A phenylalanine on a loop of the target, Cupin, offered its aromatic ring to a nanobody, amid a mix of acidic and hydrophobic side chains. Every structure and binding effect here was computed by a model, not measured.

The target's sequence was: MEELEFSERIEKPWGHELIWAKSCSGDGYVGKILFIKAGHRLSFQYHEEKEETILVKSGTLYLETEGFVDKPEKRKVIKLEPGKTFYIAPFYTHRFMAEENDVELIEVSTTQLEDVVRLEDDYGR

The nanobody started as: QLQLVESGGGLVQAGGSMRLSCAASRNIVGFLLGWHRQAPGKQRELVAKIINGYINYADSVKGRFTISRDNTKNTVYLQMNSLKVEDTAVYYCAALEPRARARYWGQGTQVTVSS

Predicted starting complex, target first:
């Protein structure tokens, strides 16, 4: 096994991402870390094909959701402390939010990195 | 099985307006509904989509086109204003059942915008 030569850093208005694993062999997979600045939040969104699981590495994550976009539930916020995981299926609405502390998430996902449907976005994207 | 039938296409002068309709054969609540188009020699592209009040438009039509639906009539609409020659295409109604991953297409209706 060889040490990986790359980590791709992507700046975002809410912080940044670090892609630390990427494979297109077979179905493929992506591993990344999300760094979310205190007081910032991602868009409220869903994916049509991409699925992912996050692990909270540090800070307290607040995850906003209405459940599946085709069968919406009352909007709620789920509090996730370090060590907690959360699976996000296709069409499951979600927004990652940091409040008083910076949040670091480890994310593993399928390879559809451009697959995002933003329903609400603080940054006009 | 869901059948989709488009209507309302035809010839229109640039700057004009046109409304497309898509009648579904059964209840469309919970479906991701949309309009796509395909100009000659080009790939089919998304124009607009709607699910449960959330709406997305292609940048090329934003501000000019409006998607809407009437669940009691099982119908989705595309209001097209300020039409340009570049909007000339066959327009297709589409429906997607998200968890079943079943996608349905209409046969298409031609929209021709003349200068």
């Amino acid at each position: 096994m060889e040490e990986l030569e790359f980590s791709e850093r992507i700046e975002k208005p809410w912080g940044h991402e670090l892609i630390w694993a990427k494979s297109c062999s077979g179905d493929g997979y992506v591993g990344k870390i999300l760094f979310i600045k205190a007081g910032h939040r991602l868009s409220f969104q869903y994916h049509e094909e991409k699925e992912e699981t996050i692990l909270v590495k540090s800070g307290t994550l607040y995850l906003e959701t209405e459940g599946f976009v085709d069968k919406p539930e009352k909007r709620k916020v789920i509090k996730l402390e370090p060590g907690k995981t959360f699976y996000i299926a296709p069409f499951y609405t979600h927004r990652f939010m940091a409040e008083e502390n910076d949040v670091e998430l480890i994310e593993v996902s399928t390879t559809q990195l451009e697959d995002v449907v933003r329903l609400e976005d603080d940054y006009g994207r | 099985q869901l059948q989709l039938v488009e209507s309302g296409g035809g010839l229109v002068q640039a700057g004009g307006s046109m409304r497309l309709s898509c009648a579904a054969s059964r209840n469309i609540v919970g479906f991701l509904l949309g309009w796509h188009r395909q100009a000659p020699g080009k790939q089919r592209e998304l124009v607009a989509k709607i699910i449960n009040g959330y709406i997305n438009y292609a940048d090329s039509v934003k501000g000019r086109f409006t998607i809407s639906r009437d669940n009691t009539k099982n119908t989705v609409y595309l209001q097209m204003n300020s039409l340009k020659v570049e909007d000339t295409a066959v327009y297709y109604c589409a429906a997607l059942e998200p968890r079943a991953r079943a996608r349905y297409w209409g046969q298409g209706t031609q929209v021709t915008v003349s200068s």

Numbering ran sequentially along each chain, without an antibody scheme, and all substitutions were in the binder.

## Mutant 1

The first substitution, p.Pro98Ile, replaced a CDR3 proline resting against target Asp70 and Phe91. Predicted affinity was far higher than at the start. Ile98 kept the Phe91 contact, while binder Tyr54 reached target Pro72 and Thr93, and binder Asn56 met target Val117. A larger hydrophobic side chain on a freer backbone may have seated the whole binder better. This became the running best.

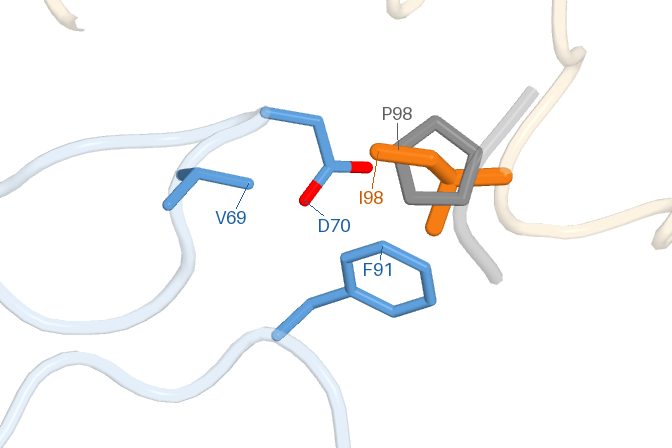
Here p.Pro98Ile is shown, old side chain gray and new orange, beside target Asp70 and Phe91 in blue. Throughout, dashed lines are the polar contacts of just the one model drawn; the text counts only contacts that most of the models share.

## Mutant 2

Next came p.Leu32Arg with p.Ile51Arg. Leu32, in CDR1, had grazed target Tyr46, Glu48 and Phe91; Ile51, in CDR2, had lain against target Val69 and Asp70. The pair greatly weakened predicted binding, and no reliable pose emerged. Long, charged side chains probably suited these partly hydrophobic surroundings poorly.

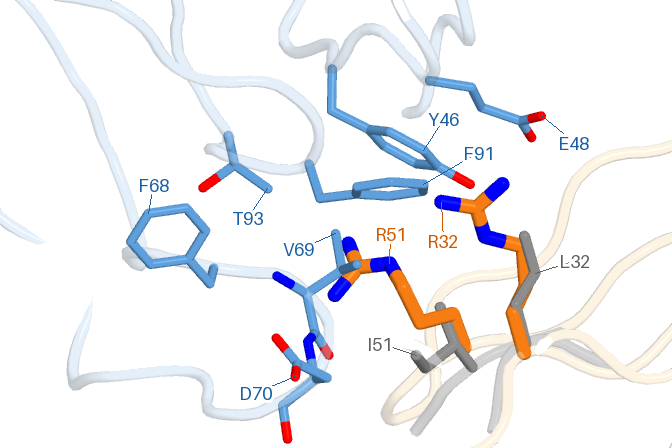
Overlaid on the earlier pose, p.Leu32Arg and p.Ile51Arg appear with target Tyr46, Val69 and Phe91.

## Mutant 3

With p.Leu32Phe, the same lightly touching leucine changed, while p.Asn52Thr replaced a CDR2 residue that hydrogen-bonded to the target's Val69 backbone and leaned on Pro72. Recognition was predicted to deteriorate sharply. The binder could not be placed with confidence. The ring may have crowded the interface, but the two effects were not separated.

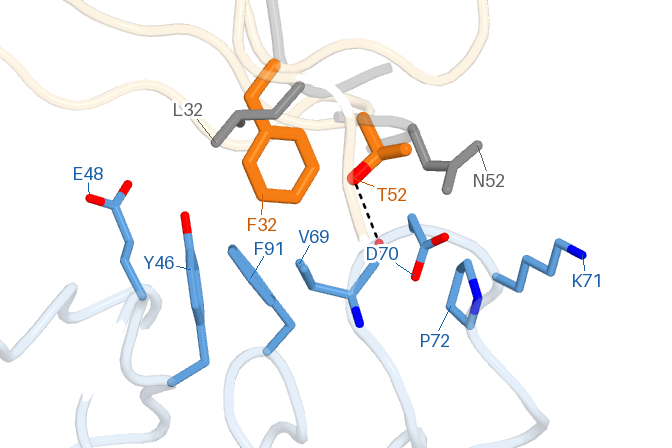
Target Tyr46, Val69 and Pro72 accompany p.Leu32Phe and p.Asn52Thr.

## Mutant 4

The substitution p.Ile51Val trimmed the side chain lying against target Val69 and Asp70. Set against the running best, this mutant was modelled as a roughly equivalent binder. Valine kept both contacts, although binder Tyr54 lost target Thr93, so the extra carbon seemed dispensable. The running best retained isoleucine.

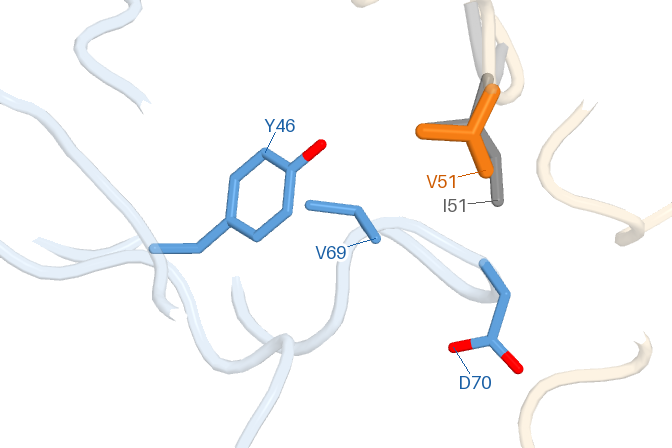
The view shows p.Ile51Val beside target Val69 and Asp70.

## Mutant 5

In CDR3, p.Arg101Tyr replaced an arginine that only brushed target Glu48 and Pro90. Computed affinity was far lower than the running best's, with no trustworthy pose. Such faint contacts did not explain the loss, though positive charge near Glu48 may have mattered.

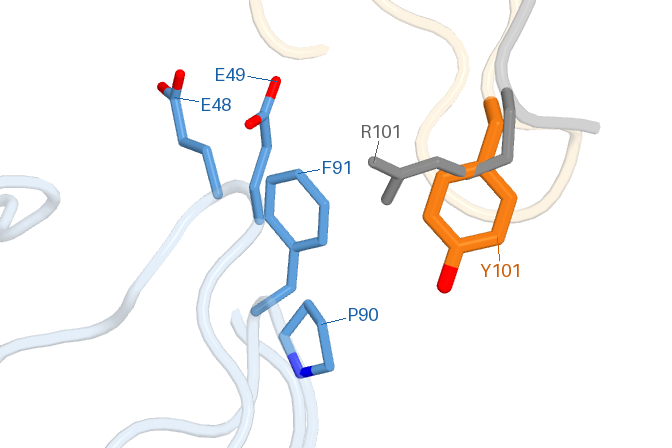
Target Glu48, Glu49 and Pro90 are drawn with p.Arg101Tyr.

## Mutant 6

This mutant combined p.Tyr54Ile in CDR2 with p.Arg103Tyr in CDR3. Tyr54 had hydrogen-bonded to target Glu66 and nestled among Val69, Pro72, Thr93 and Leu119; Arg103 had just reached target Glu48. Together they weakened predicted binding.

The binder shifted: Ile54 met target Tyr46, Tyr103 had no steady partner, and contacts moved from target Val117 and Pro72 toward Phe91 and Asp70. The original tyrosine's ring and hydroxyl may have fixed the orientation, although either substitution could have contributed.

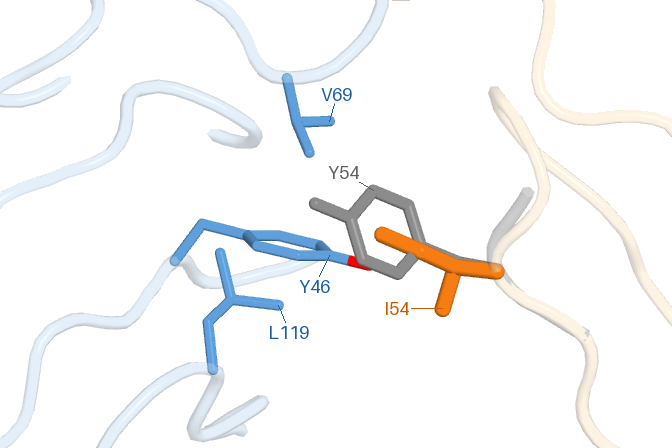
With the old binder overlaid on the new pose, p.Tyr54Ile appears among target Tyr46, Val69 and Leu119.

## Mutant 7

Here p.Leu32Ala shortened the residue skimming target Tyr46, Glu48 and Phe91, and p.Ile51Met lengthened the one against Val69 and Asp70. With both made, recognition was expected to deteriorate severely. No dependable pose remained, perhaps because staying hydrophobic was insufficient without the matching shape.

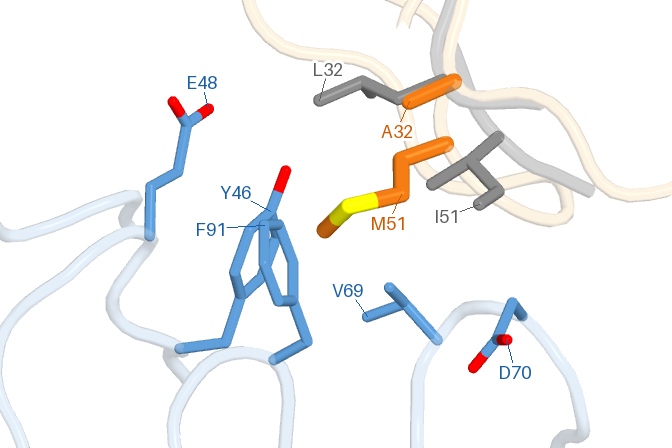
Superimposed on the earlier pose, p.Leu32Ala and p.Ile51Met are shown with target Tyr46, Val69 and Asp70.

## Mutant 8

The reversion p.Ile98Pro came with p.Arg99Glu. In CDR3, Ile98 had touched target Phe91, and Arg99 had formed a salt bridge with target Asp70. Beside the running best, this was a much weaker predicted binder, with uncertain placement. Plausibly, it surrendered the earlier gain while setting one acid against another.

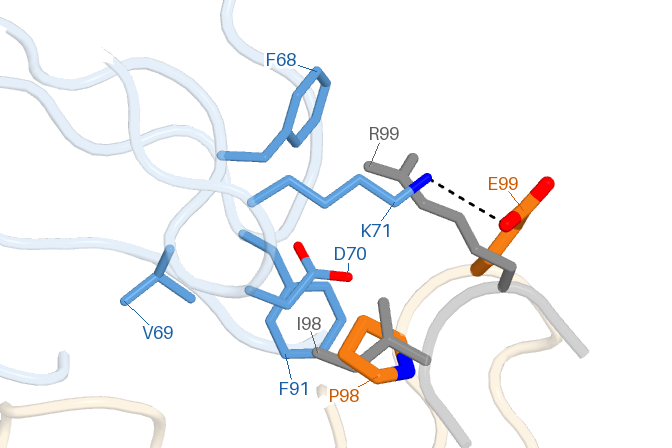
Target Asp70 and Phe91 appear beside p.Ile98Pro and p.Arg99Glu.

## Mutant 9

With p.Asn52Phe, a ring replaced the amide residue that bonded to the target's Val69 backbone and touched Pro72. Modelled affinity was far below the running best's, and no convincing pose formed. Phenylalanine was probably too bulky, and its side chain could not donate that hydrogen bond.

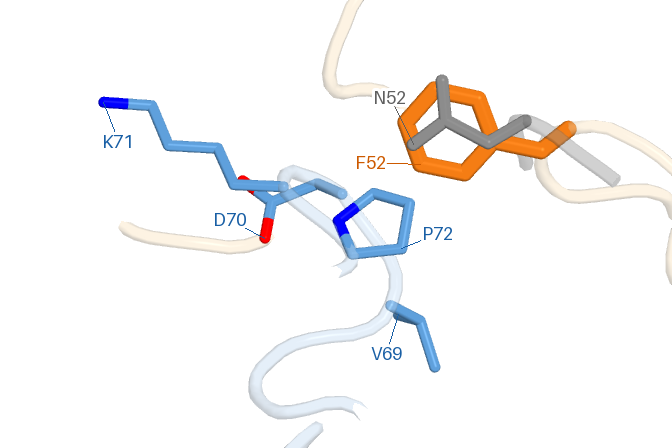
This close-up shows p.Asn52Phe with target Val69 and Pro72.

## Mutant 10

Then p.Lys49Val was paired with p.Ile98Leu. Lys49, in CDR2, had formed a salt bridge with target Glu48 and lain against Val117; Ile98 had touched target Phe91. The combination sharply weakened computed binding and left the pose unresolved. Losing the charge pair was a likely cause, though leucine's different branching could also have hurt.

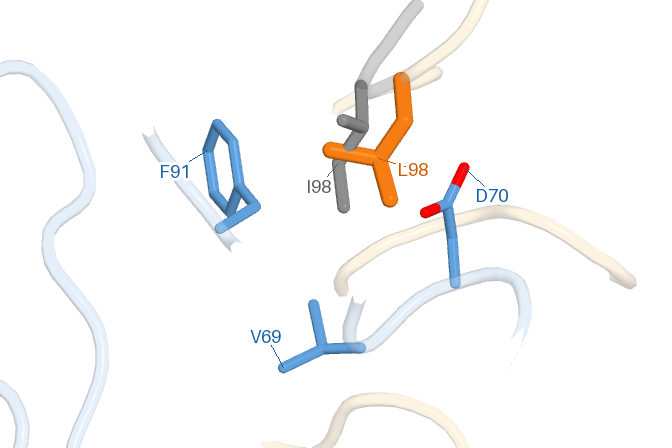
Laid onto the earlier pose, p.Ile98Leu appears with target Asp70 and Phe91.

## Mutant 11

In CDR2, p.Asn52Thr returned alongside p.Gly53Lys. Asn52 had held the target's Val69 backbone and Pro72, whereas Gly53 had no steady contact. Recognition was predicted to improve, and both substitutions entered the running best.

Thr52 preserved the asparagine's contacts and added target Asp70, while Lys53 formed a salt bridge with target Glu66. These gains apparently outweighed lost packing on target Thr93 and Val117, though neither substitution earned sole credit. Threonine's acceptability here also cast suspicion on p.Leu32Phe in the third mutant.

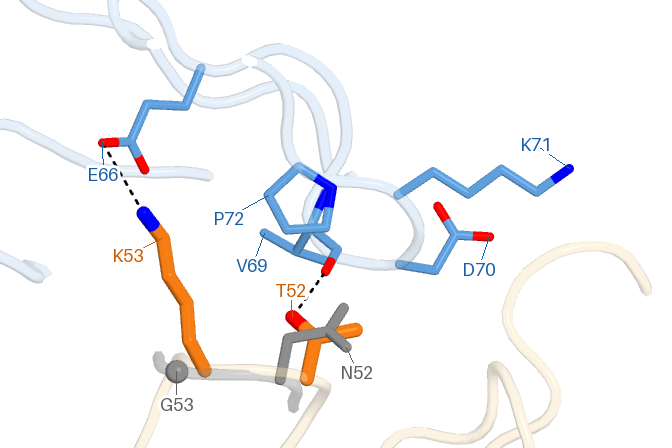
Target Glu66, Val69, Asp70 and Pro72 are shown with p.Asn52Thr and p.Gly53Lys.

## Mutant 12

The substitutions p.Thr52Asp and p.Lys53Met changed those same partners of the target's Val69 backbone and Glu66. Against the running best, the mutant was a far weaker binder in the model, lacking a credible pose. Aspartate may have repelled target Asp70, and neutral methionine could not sustain the salt bridge.

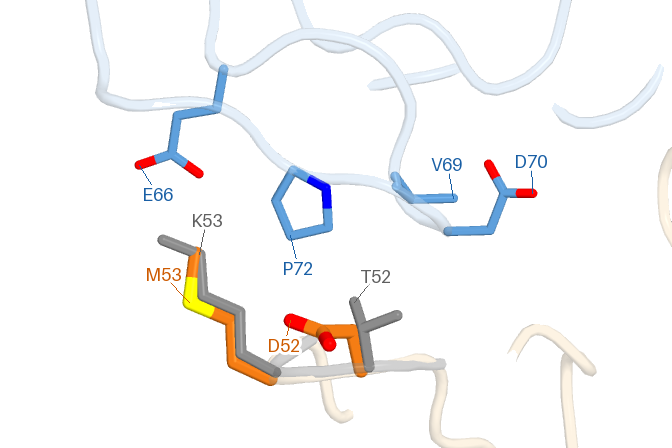
Here p.Thr52Asp and p.Lys53Met appear beside target Glu66, Val69 and Asp70.

## Mutant 13

Now p.Arg103Tyr was tried alone. In the running best, Arg103 formed a salt bridge with target Glu48. The mutant's predicted affinity was lower. Tyr103 made no lasting contact, suggesting that this acidic spot preferred a positive charge to a neutral ring.

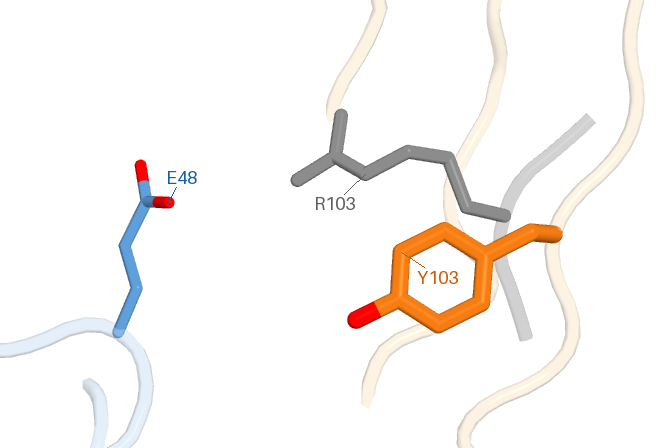
Target Glu48 is drawn with p.Arg103Tyr.

## Mutant 14

Next, p.Ile51Leu and p.Ile98Phe replaced two isoleucines, the first against target Val69 and Asp70, the second now against Asp70 and Phe91. They greatly weakened modelled binding, and no secure pose was found. One or both positions may have needed a compact side chain branched near the backbone.

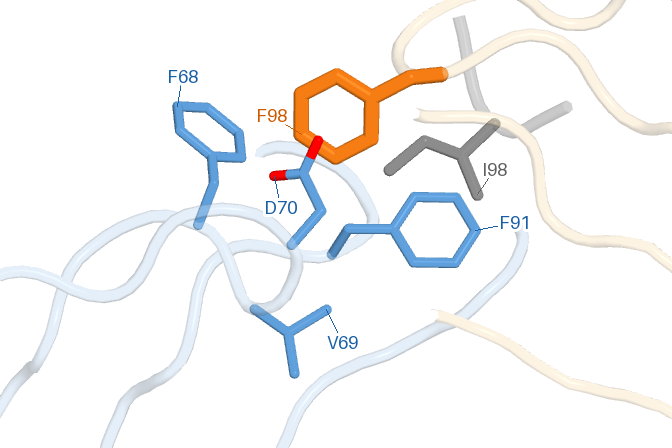
The view shows p.Ile98Phe with target Asp70 and Phe91.

## Mutant 15

This mutant carried p.Tyr54Leu and p.Ile98Arg. Tyr54 had bonded to target Glu66 and contacted Val69, Pro72 and Leu119; Ile98 had rested on target Asp70 and Phe91. Recognition was expected to deteriorate steeply, and the pose was uncertain. Leucine's lack of a ring and hydroxyl, or arginine's charge beside Phe91, could have been responsible.

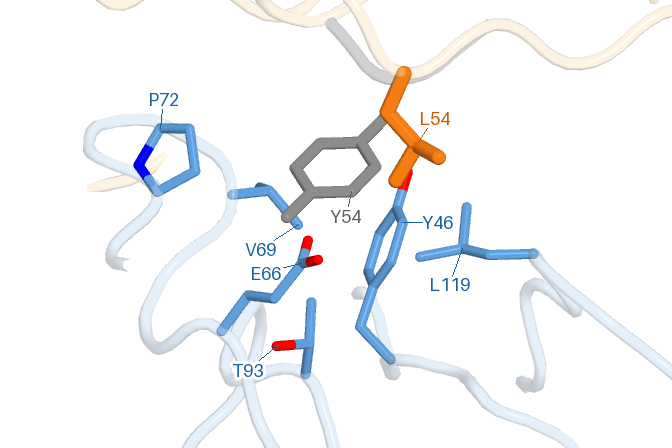
Overlaid on the earlier pose, p.Tyr54Leu appears among target Glu66, Val69, Pro72 and Leu119.

## Mutant 16

With p.Tyr54Phe and p.Arg99Trp, the changes fell on the hydrogen-bond partner of target Glu66 and the salt-bridge partner of target Asp70. Compared with the running best, this was a much weaker predicted binder that could not be reliably positioned. Aromatic bulk apparently failed to replace one or both polar interactions.

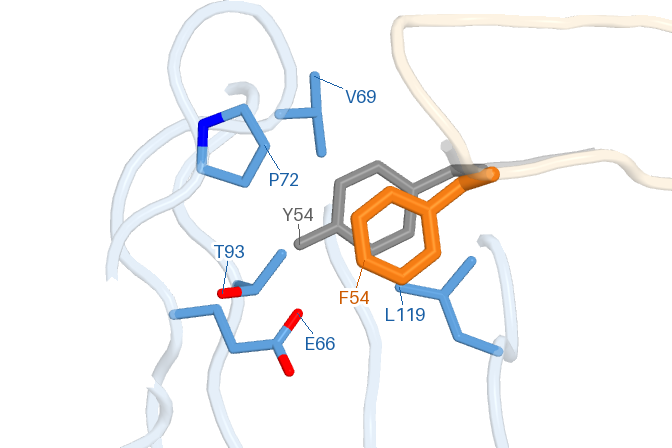
Target Glu66, Val69 and Leu119 accompany p.Tyr54Phe, superimposed on the earlier pose.

## Mutant 17

Here p.Val29Glu joined p.Ile51Val. Val29, in CDR1, had no steady target contact, while Ile51 lay against target Val69 and Asp70. Computed affinity was higher, and the pair was carried into the running best.

Val51 kept the same partners and Glu29 found none, so contacts did not explain the gain. The earlier neutral result for p.Ile51Val pointed tentatively toward the glutamate, but that comparison had used a different background.

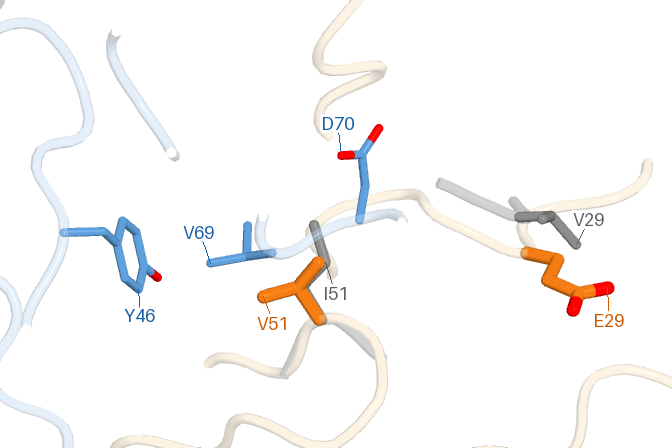
The substitutions p.Val29Glu and p.Ile51Val are shown with target Tyr46, Val69 and Asp70.

## Mutant 18

In CDR3, p.Ile98Pro was combined with p.Ala100Lys. Ile98 had touched target Asp70 and Phe91; Ala100 had no regular partner. The pair weakened predicted binding. Pro98 retained both contacts, Lys100 made no stable one, and binder Leu32 gained target Tyr46. Nothing there explained the loss, although proline may have constrained the loop unfavorably.

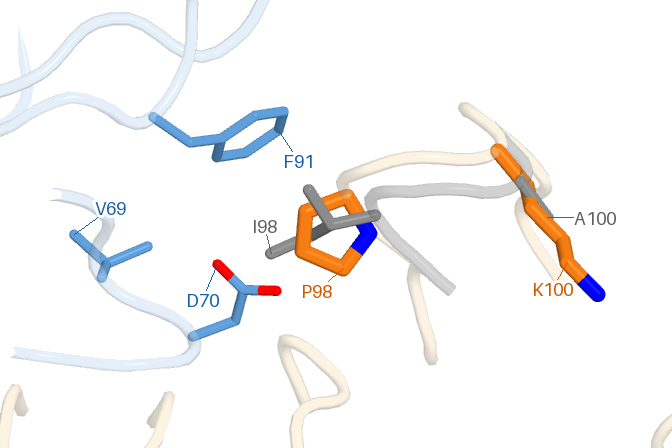
Target Asp70 and Phe91 are drawn with p.Ile98Pro and p.Ala100Lys.

## Mutant 19

On its own, p.Ile98Pro restored the original residue against target Asp70 and Phe91. Recognition was predicted to deteriorate. Both contacts survived, and binder Arg99 gained target Phe68. Isoleucine's advantage therefore probably lay in closeness of fit or backbone shape, since it had the same partners as proline.

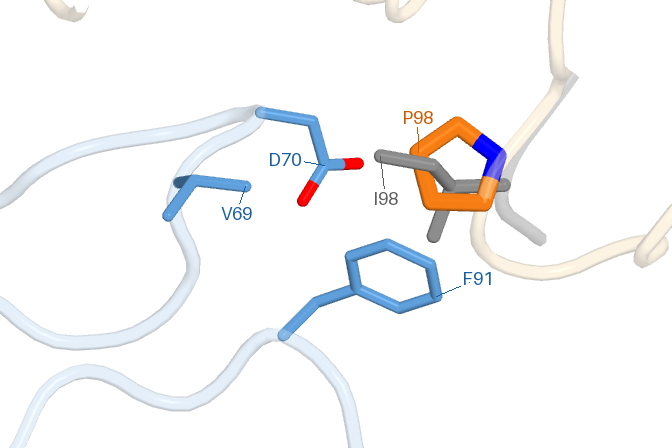
This close-up shows p.Ile98Pro beside target Val69, Asp70 and Phe91.

## The design and its lessons

The overall best was mutant 17, carrying p.Val29Glu, p.Ile51Val, p.Asn52Thr, p.Gly53Lys and p.Pro98Ile. It was predicted to bind far better than the starting nanobody, with a confidently modelled interface.

Its sequence was: QLQLVESGGGLVQAGGSMRLSCAASRNIEGFLLGWHRQAPGKQRELVAKIVTKYINYADSVKGRFTISRDNTKNTVYLQMNSLKVEDTAVYYCAALEIRARARYWGQGTQVTVSS

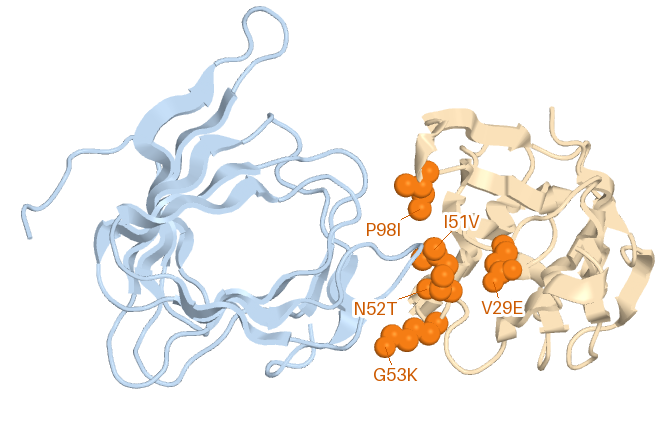
The whole final complex shows the target in pale blue and the binder in pale orange, with side chains changed from the start as orange spheres.

The predictions favored a binder that gripped the target's Glu66 to Pro72 stretch with CDR2 and covered Phe91 with CDR3. That meant compact, branched side chains: valine or isoleucine at binder position 51 against target Val69, and isoleucine at 98, joining binder Leu96 on target Phe91. Binder position 52 suited a small hydrogen-bonding residue, threonine or asparagine, facing the Val69 backbone. Position 54 suited tyrosine, which could bond to target Glu66 while covering Val69, Pro72 and Leu119. Binder Asn56 added a hydrogen bond to the target's Arg118 backbone.

Around that core, the predictions favored positive charge opposite the target's acids: binder Lys49, Lys53 and Arg99 paired with target Glu48, Glu66 and Asp70, respectively. Binder Arg101 and Arg103 were also worth keeping, though neither held a steady contact in the final model, and Glu29 accompanied a gain without an evident partner.

The clearest things to avoid in the binder were proline at 98, phenylalanine at 52, and tyrosine at 101 or 103. Less certainly, because the evidence came from paired substitutions, the predictions disfavored replacing Leu32 or Tyr54, putting longer or differently branched residues at 51 and 98, and removing or reversing the charges that faced the target's acids.